# Editing an antibody against a PucR helix-turn-helix domain

The target was the PucR C-terminal helix-turn-helix domain-containing protein from Streptococcus ictaluri.

Target sequence: MFVFDLAERVDDDILSKVDAIYSDYYETLIVFAKENSNYLRTSQKLHIHRNTLSYRLNRIKEETGLDPCLWYQLTRLLYYFSLSYLK

Starting antibody Fv, numbered sequentially along each chain: VH: EVQLVESGGGLVQPGGSLRLSCAASGFELEYSHMVWVRQAPGKGLEWVAFIMAFPDITYYADTMKGRFTISRDNSKNTLYLQMNSLRAEDTAVYYCTRANISYGYYDVWGQGTLVTVSS VL: DIQMTQSPSSLSASVGDRVTITCSASSSVDDTYWYQQKPGKSPKPWIYRTSNLVSGVPSRFSGSGSGTDFTLTISSLQPEDFATYYCQHHRSIPWTFGQGTKVEIK

Co-folded model of the target and the binder:
């Protein structure tokens, strides 16, 4: 079970970067987390090729500095993406 | 075909409780942000409640806080709205709707279910 | 809470007229979202993020604005455009709607 740490101080630089890419990648992150970071099940649920999934996850890492393949950083990404969605 | 169907509306006395259901088909509720929106007869739309796809963090309009609870059962692909301490001003058609996860607009709507709170 | 005030509350116009509906926010919002609702029907998404038409929405519709002042415009009103239009903001919870603008065809 993922638990957001709402006491964590918001890094405005990360939030700004997430705001810029949010609409392109939020669904990918949600499905990736729910499928326990399994590339095959994630790509199947999203109806994309595994190479497209790898590309998206790498773009998230490059743009935000947070690697969705590392559990702690995936949790932080979900937190920032949810903040951008909710504003 | 993507579809939402609300049920559970009806006549209830002030102070009473009612549970609304929203059955989803053609998509997996588990991966979706879901919303309840209501509309009093002859009036405009009012945002009621929101549940995130993951984790199940919930948000409510101020007038509903403490009285209404949004929840879902992913195994039944069904969204719920538990309404307690109902008041006359809660009389409305209640819609469930799906918030498009990329663009934010509500892209799928049910037909609505009428809740009437009257003595 | 941010309140959204639509103007006018209702209007009557002829086929072919240019119609403009305004939506004013009580404090600055990033974008507005618009919904069309016909009598007895559920709302339909119409415009998202101020100016983007939802798929299937006719090109005679447009949206614009920033800050507190936003508009939905119909360049040449058609009979099928008879409906009530609602704006909404997503700046902060609660995501409030405007009270609606009813468009009637003469």
């Amino acid at each position: 079970m993922f638990v957001f740490d709402l006491a964590e101080r918001v890094d405005d630089d990360i939030l700004s970067k997430v705001d810029a890419i949010y609409s392109d990648y939020y669904e990918t992150l949600i499905v990736f987390a729910k499928e326990n970071s399994n590339y095959l099940r994630t790509s199947q649920k999203l109806h994309i090729h595994r190479n497209t999934l790898s590309y998206r996850l790498n773009r998230i890492k490059e743009e935000t500095g947070l690697d969705p393949c590392l559990w702690y950083q995936l949790t932080r990404l979900l937190y920032y993406f949810s903040l951008s969605y909710l504003k | 075909e993507v579809q939402l169907v609300e049920s559970g509306g009806g006549l209830v006395q002030p102070g009473g409780s009612l549970r609304l259901s929203c059955a989803a088909s053609g998509f997996e509720l588990e991966y979706s942000h879901m919303v309840w929106v209501r509309q009093a007869p002859g009036k405009g739309l009012e945002w009621v409640a929101f549940i995130m796809a993951f984790p199940d963090i919930t948000y409510y309009a101020d007038t509903m806080k403490g009285r209404f609870t949004i929840s879902r059962d992913n195994s039944k692909n069904t969204l719920y709205l538990q309404m307690n301490s109902l008041r006359a001003e809660d009389t409305a058609v209640y819609y469930c709707t799906r918030a498009n996860i990329s663009y934010g607009y509500y892209d799928v709507w049910g037909q609505g279910t009428l809740v009437t709170v009257s003595s | 809470d941010i309140q959204m005030t639509q103007s006018p509350s209702s209007l009557s116009a002829s086929v072919g007229d240019r119609v403009t509906i305004t939506c004013s926010a009580s404090s600055s919002v990033d974008d507005t979202y618009w919904y069309q609702q016909k009598p007895g029907k559920s709302p339909k998404p119409w415009i998202y993020r101020t100016s983007n038409l939802v798929s299937g929405v006719p090109s005679r519709f447009s949206g614009s604005g920033s800050g507190t002042d936003f508009t939905l415009t119909i360049s040449s009103l058609q009979p099928e455009d008879f409906a009530t239009y609602y704006c909404q903001h997503h700046r902060s919870i609660p995501w409030t709607f405007g009270q609606g603008t009813k468009v009637e065809i003469k």

All structures and effects described here were computed, and none was measured.

## Step 1: VH position 101

VH I101L, in CDR-H3, made predicted binding stronger. Like isoleucine, leucine rested against the target's Tyr26, Glu27 and Ile30. Its backbone lost a hydrogen bond to target Tyr22, while VL Arg49 gained one to that tyrosine. Leucine branches farther from the backbone, which may have suited this helix surface better. The variant became the template, the best design so far and the basis for further edits.

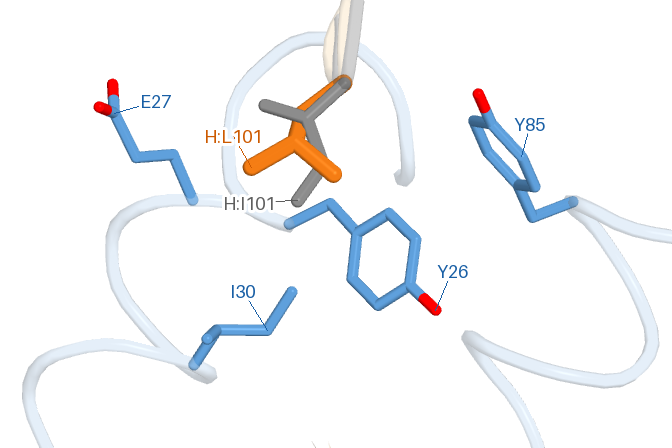
VH I101L beside target Tyr26, Glu27, Ile30 and Tyr85, with the old side chain gray, the new one orange and target residues blue. Each close-up shows one of several predicted models, with close polar atoms joined by dashes; a bond that most other predictions lack is treated as absent in the text.

## Step 2: VH positions 30, 53 and 102, VL position 49

Combining VH E30L, A53F and S102T with VL R49S decreased predicted affinity. The antibody adopted another pose. VH Leu30 left target Lys34, VH Phe53 lay against target Tyr79 and Ser82 instead of Ile30 and Lys34, and VH Thr102 met target Glu8 instead of Ser23. VL Ser49 lacked arginine's hydrogen bond to target Tyr22. No single cause could be identified, and the template stayed.

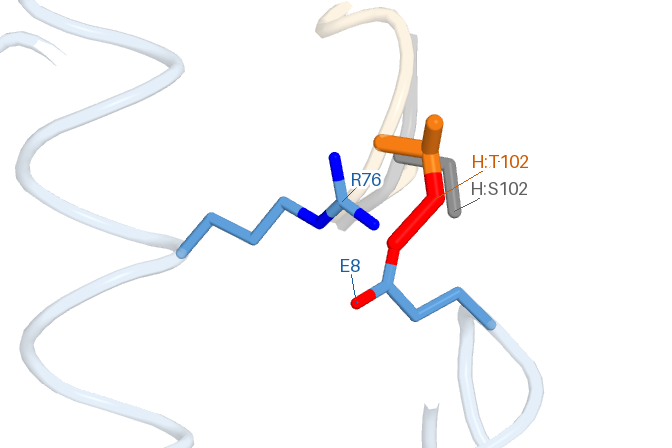
VH S102T with target Glu8 and Arg76, the old binder laid onto the new pose.

## Step 3: VH positions 30 and 33

With VH E30Y and H33L, both in CDR-H1, predicted binding was weaker. VH His33 had hydrogen-bonded to target Tyr26 and nestled against it and Tyr85. In the altered pose, leucine lay against target Thr75, while VH Tyr30 only grazed target Leu86, having left Lys34. Losing either polar side chain may have unsettled the loop. Neither edit was kept.

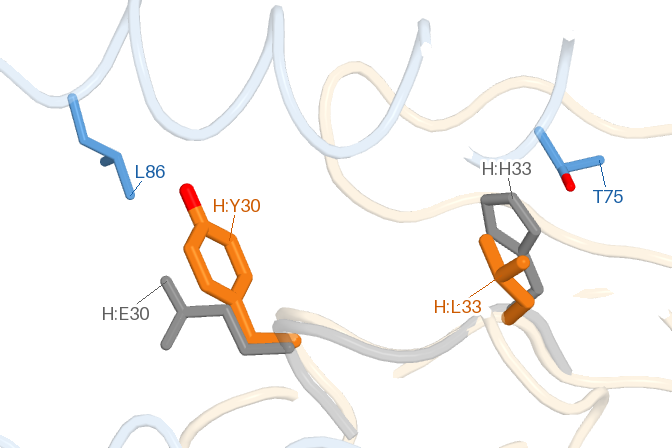
VH H33L and E30Y with target Thr75 and Leu86, the old binder laid onto the new pose.

## Step 4: VH positions 59, 101 and 102

VH Y59F, L101I and S102R together lowered predicted affinity sharply. No reliable pose emerged, so new contacts could not be read. The edits removed a hydroxyl from the ring beside target Leu86, reversed step 1, and put a long, charged arginine where serine had hydrogen-bonded to the backbone of target Ser23. Crowding there was one possible cause. The template was retained.

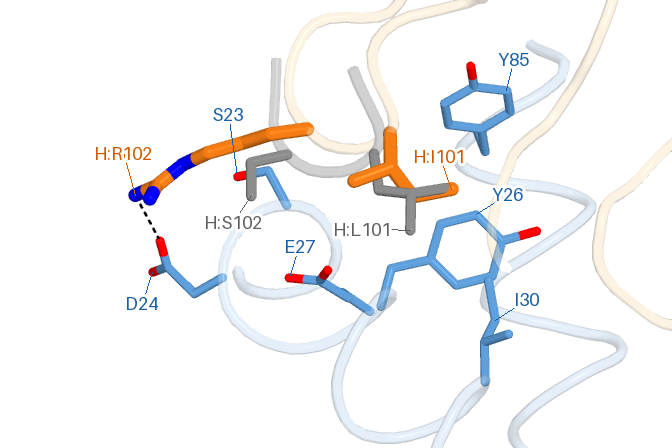
VH L101I and S102R with target Ser23, Asp24, Tyr26, Glu27, Ile30 and Tyr85.

## Step 5: VH position 54, VL position 93

After VH F54I and VL I93T, predicted binding was essentially unchanged. In CDR-H2, isoleucine preserved phenylalanine's contacts with target Lys34 and Leu78 and traded Ala33 for Ile30, suggesting that this patch accepted a hydrophobic side chain without a ring. VL Thr93 gave up a marginal contact with target Leu86, and VH Glu30 came near the like-charged target Glu35. The edits were not adopted.

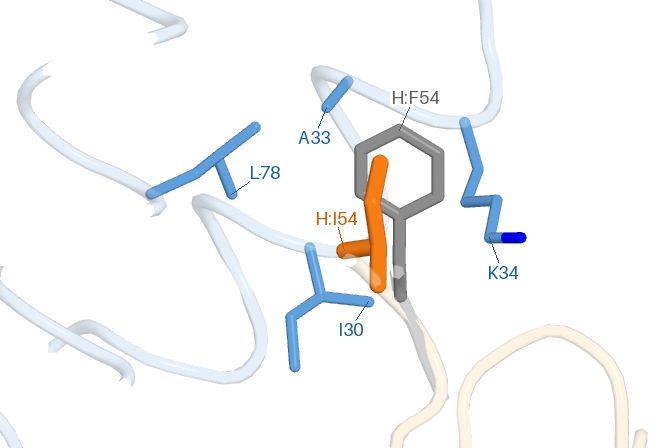
VH F54I with target Ile30, Ala33, Lys34 and Leu78.

## Step 6: VH positions 33 and 102

The pair VH H33V and S102H gave much weaker predicted binding. The complex could not be placed with confidence. Valine's side chain could not reproduce the hydrogen bond from VH His33 to target Tyr26, and histidine was much bulkier than the serine beside target Ser23. Either change could have been responsible, and both were discarded.

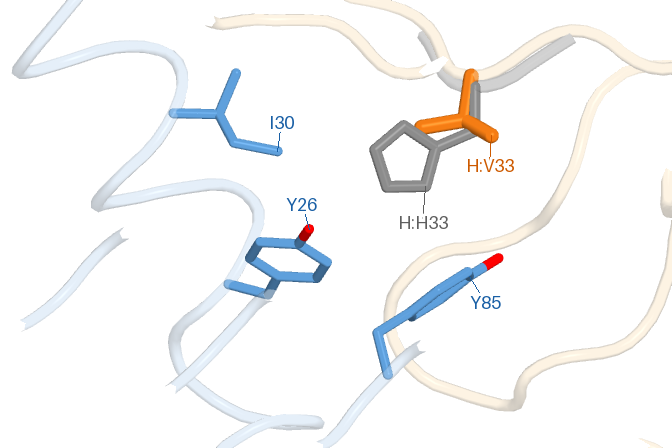
VH H33V with target Tyr26, Ile30 and Tyr85, the variant laid onto the earlier design's pose.

## Step 7: VH positions 28 and 104

Predicted affinity, following VH E28D and G104N, increased. The shorter VH Asp28 maintained the salt bridge to target Lys45. In CDR-H3, glycine had scarcely reached target Tyr85, whereas asparagine lay against it and hydrogen-bonded to target Tyr22. VL His90 and Trp95 also engaged Tyr85, although VH Asn100 lost its backbone hydrogen bond to it. The added amide seemed the likelier contributor, but the edits were made together. Both entered the template.

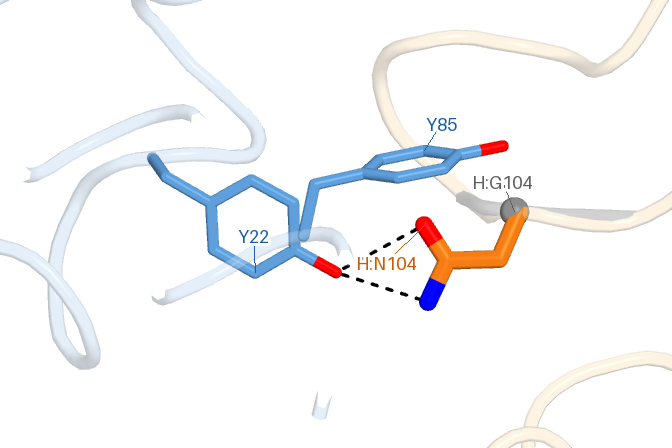
VH G104N with target Tyr22 and Tyr85.

## Step 8: VH position 33, VL position 93

Introducing VH H33I and VL I93W left predicted binding far weaker. There was no trustworthy pose to inspect. Isoleucine removed the polar ring beside target Tyr26 and Tyr85, while tryptophan added bulk near target Leu86. Hydrophobic replacements for VH His33 had repeatedly accompanied losses, though never as lone edits. The template stood.

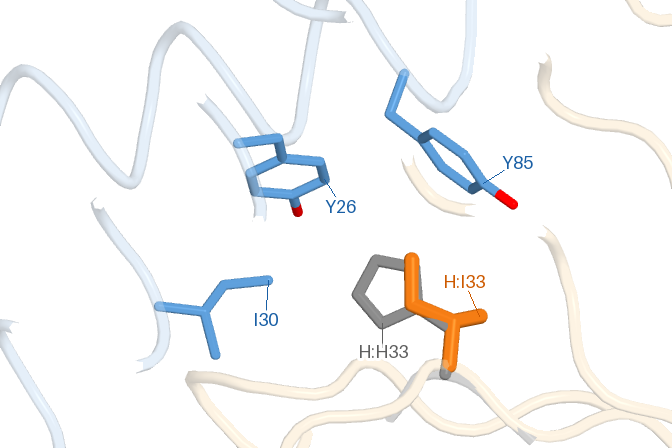
VH H33I with target Tyr26, Ile30 and Tyr85.

## Step 9: VH positions 100 and 102, VL positions 91 and 92

VH N100H and S102L, joined by VL R91K and S92A, caused a large decrease in predicted affinity. VH Leu102 still touched target Ser23, but without serine's hydrogen bonds. The other edited positions remained peripheral, near target Tyr85, Leu86 and Lys87. Hydrogen bonds also vanished from VH Asn104 to target Tyr22, VL Arg49 to target Ser23, and VL His90 to target Tyr85. New contacts from VH Phe50 and Leu101 apparently could not compensate, and the set was dropped.

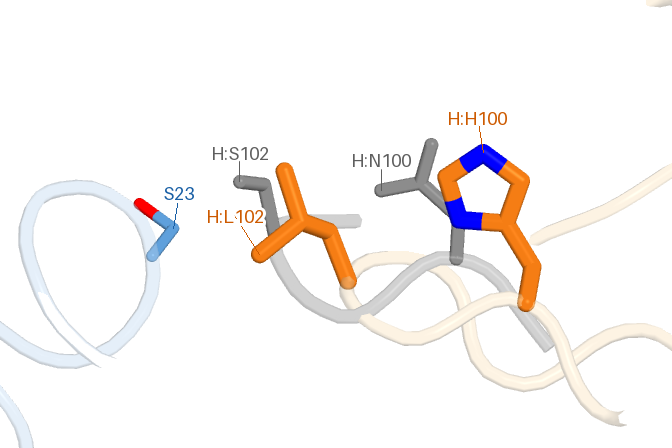
VH S102L and N100H with target Ser23.

## Step 10: VH positions 30 and 52, VL positions 90 and 93

VH E30D and M52L with VL H90R and I93L strengthened predicted binding. VH Asp30 added a salt bridge to target Lys34, perhaps because its shorter side chain positioned the charge better. VL Arg90 retained the hydrogen bond to the backbone of target Tyr85 but lost histidine's packing there. VH Leu52 only brushed target Ser82, where methionine had rested, and VL Leu93 made no lasting contact. Elsewhere, VH Tyr31 reached target Ile30 and VH Phe50 reached target Leu86. Credit could not be divided, and all the edits passed into the template.

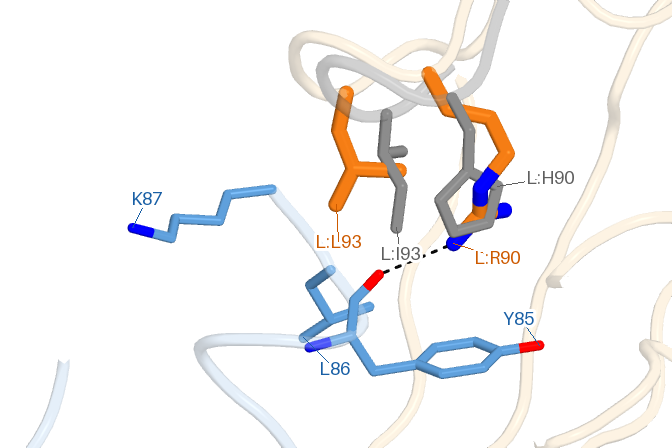
VL H90R and I93L with target Tyr85, Leu86 and Lys87.

## Step 11: VH position 33, VL position 32

When VH H33N was paired with VL T32V, predicted affinity decreased. Asparagine stayed against target Tyr85 but lost histidine's hydrogen bond and packing with target Tyr26. VL position 32 had no steady target contact in either form. VH Ala99 and Asn104 gained hydrogen bonds involving Tyr85, but VH Ser102 loosened its hold on target Ser23, which may have contributed. The template remained as it was.

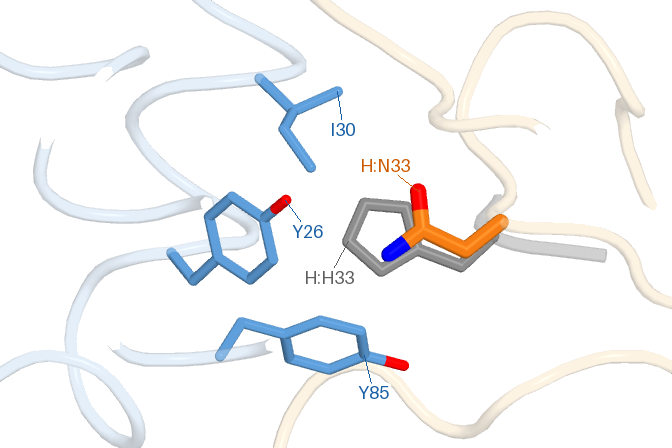
VH H33N with target Tyr26, Ile30 and Tyr85.

## Step 12: VH positions 32, 33 and 58

VH S32Y, H33N and T58P produced stronger predicted binding. VH Asn33 again kept target Tyr85 and gave up Tyr26, while VH Tyr32 and Pro58 made no steady contact with the target. VH Leu52 and Ala99 closed onto Tyr85, although VH Asp30 and Tyr31 lost some contacts and VH Asp28 approached the like-charged target Glu35. These changes did not clearly explain the gain. Given step 11, the companion edits probably mattered, perhaps by shaping the loops. This became the template.

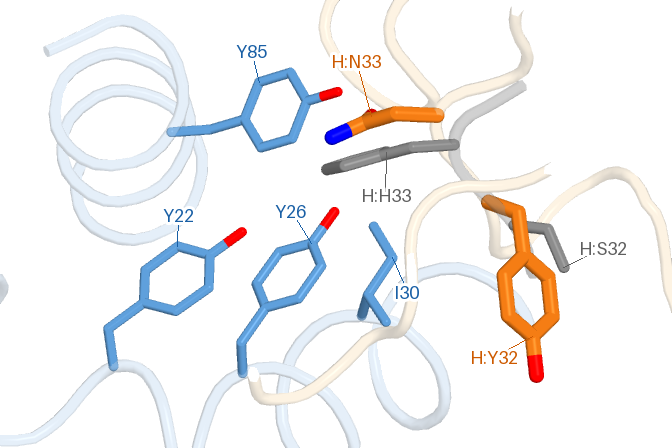
VH H33N and S32Y with target Tyr22, Tyr26, Ile30 and Tyr85.

## Step 13: VH positions 57 and 99, VL position 32

VH I57S and A99T plus VL T32V left predicted affinity about the same. VH Thr99 added a hydrogen bond to target Tyr85 while keeping alanine's packing, but VH Asn104 lost its bond to target Tyr22, so the effects may have cancelled. The other edited positions stayed clear of the target. Nothing was carried forward.

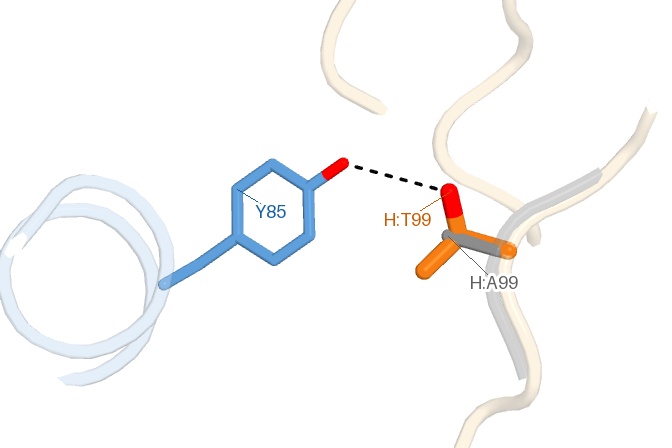
VH A99T with target Tyr85.

## Step 14: VH position 33

VH N33D alone made predicted binding much weaker. Asparagine had rested against target Tyr85, but the aspartate variant yielded no dependable pose. The two side chains are similar in size, so the likely cost was burying a negative charge beside an aromatic surface, along with losing a hydrogen-bond donor. The template kept asparagine.

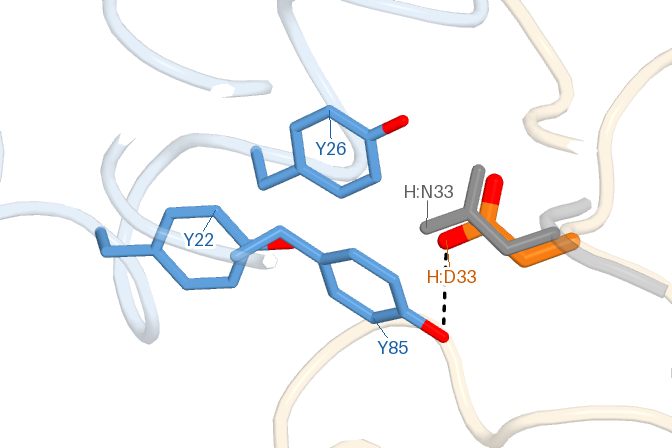
VH N33D with target Tyr22, Tyr26 and Tyr85.

## Step 15: VH position 104

With the reversion VH N104G, predicted affinity decreased steeply. Asparagine had hydrogen-bonded to target Tyr22 and touched both it and Tyr85, whereas glycine hardly reached Tyr85. VH Leu52 and Ala99 also withdrew from that residue. This lone edit showed that VH Asn104 mattered in the modelled template, probably by spanning the tyrosines, and it was retained.

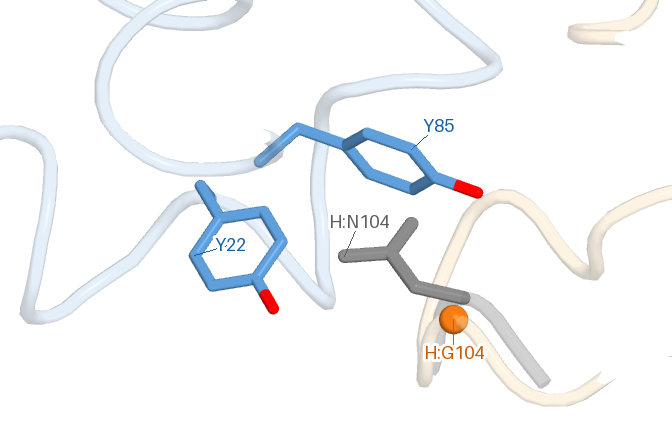
VH N104G with target Tyr22 and Tyr85.

## The final design and the target's preferences

The best design was that of step 12, with a confidently modelled interface and far stronger predicted binding than the start. It carried VH E28D, E30D, S32Y, H33N, M52L, T58P, I101L and G104N, and VL H90R and I93L.

Final sequence: VH: EVQLVESGGGLVQPGGSLRLSCAASGFDLDYYNMVWVRQAPGKGLEWVAFILAFPDIPYYADTMKGRFTISRDNSKNTLYLQMNSLRAEDTAVYYCTRANLSYNYYDVWGQGTLVTVSS VL: DIQMTQSPSSLSASVGDRVTITCSASSSVDDTYWYQQKPGKSPKPWIYRTSNLVSGVPSRFSGSGSGTDFTLTISSLQPEDFATYYCQHRRSLPWTFGQGTKVEIK

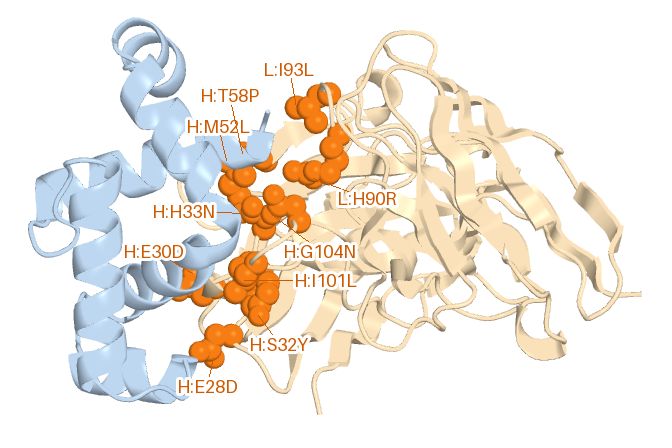
The final complex, with the target pale blue, the binder pale orange and side chains that differ from the start as orange spheres.

The predictions favored close packing around target Tyr85 and Leu86, supplied by residues including VH Phe50, Leu52 and Tyr59 and VL Trp95, with VL Arg90 bonding to the Tyr85 backbone. Lone edits gave the clearest preferences: asparagine over glycine at VH 104, between target Tyr22 and Tyr85; leucine over isoleucine at VH 101, against target Tyr26 and Glu27; and neutral asparagine over aspartate at VH 33.

Less directly, they favored short acidic side chains at VH 28 and 30 facing target Lys45 and Lys34, a hydrophobic residue at VH 54 beside target Leu78, and a small hydrogen-bonding serine at VH 102 against target Ser23. VH Tyr31, never edited, held a hydrogen bond to target Glu35.

The predictions argued most firmly against a negative charge at VH 33 and glycine at VH 104. Aliphatic residues at VH 33, large uncharged ones at VH 30 and anything larger than serine at VH 102 also looked best avoided, though these were only tried alongside other edits.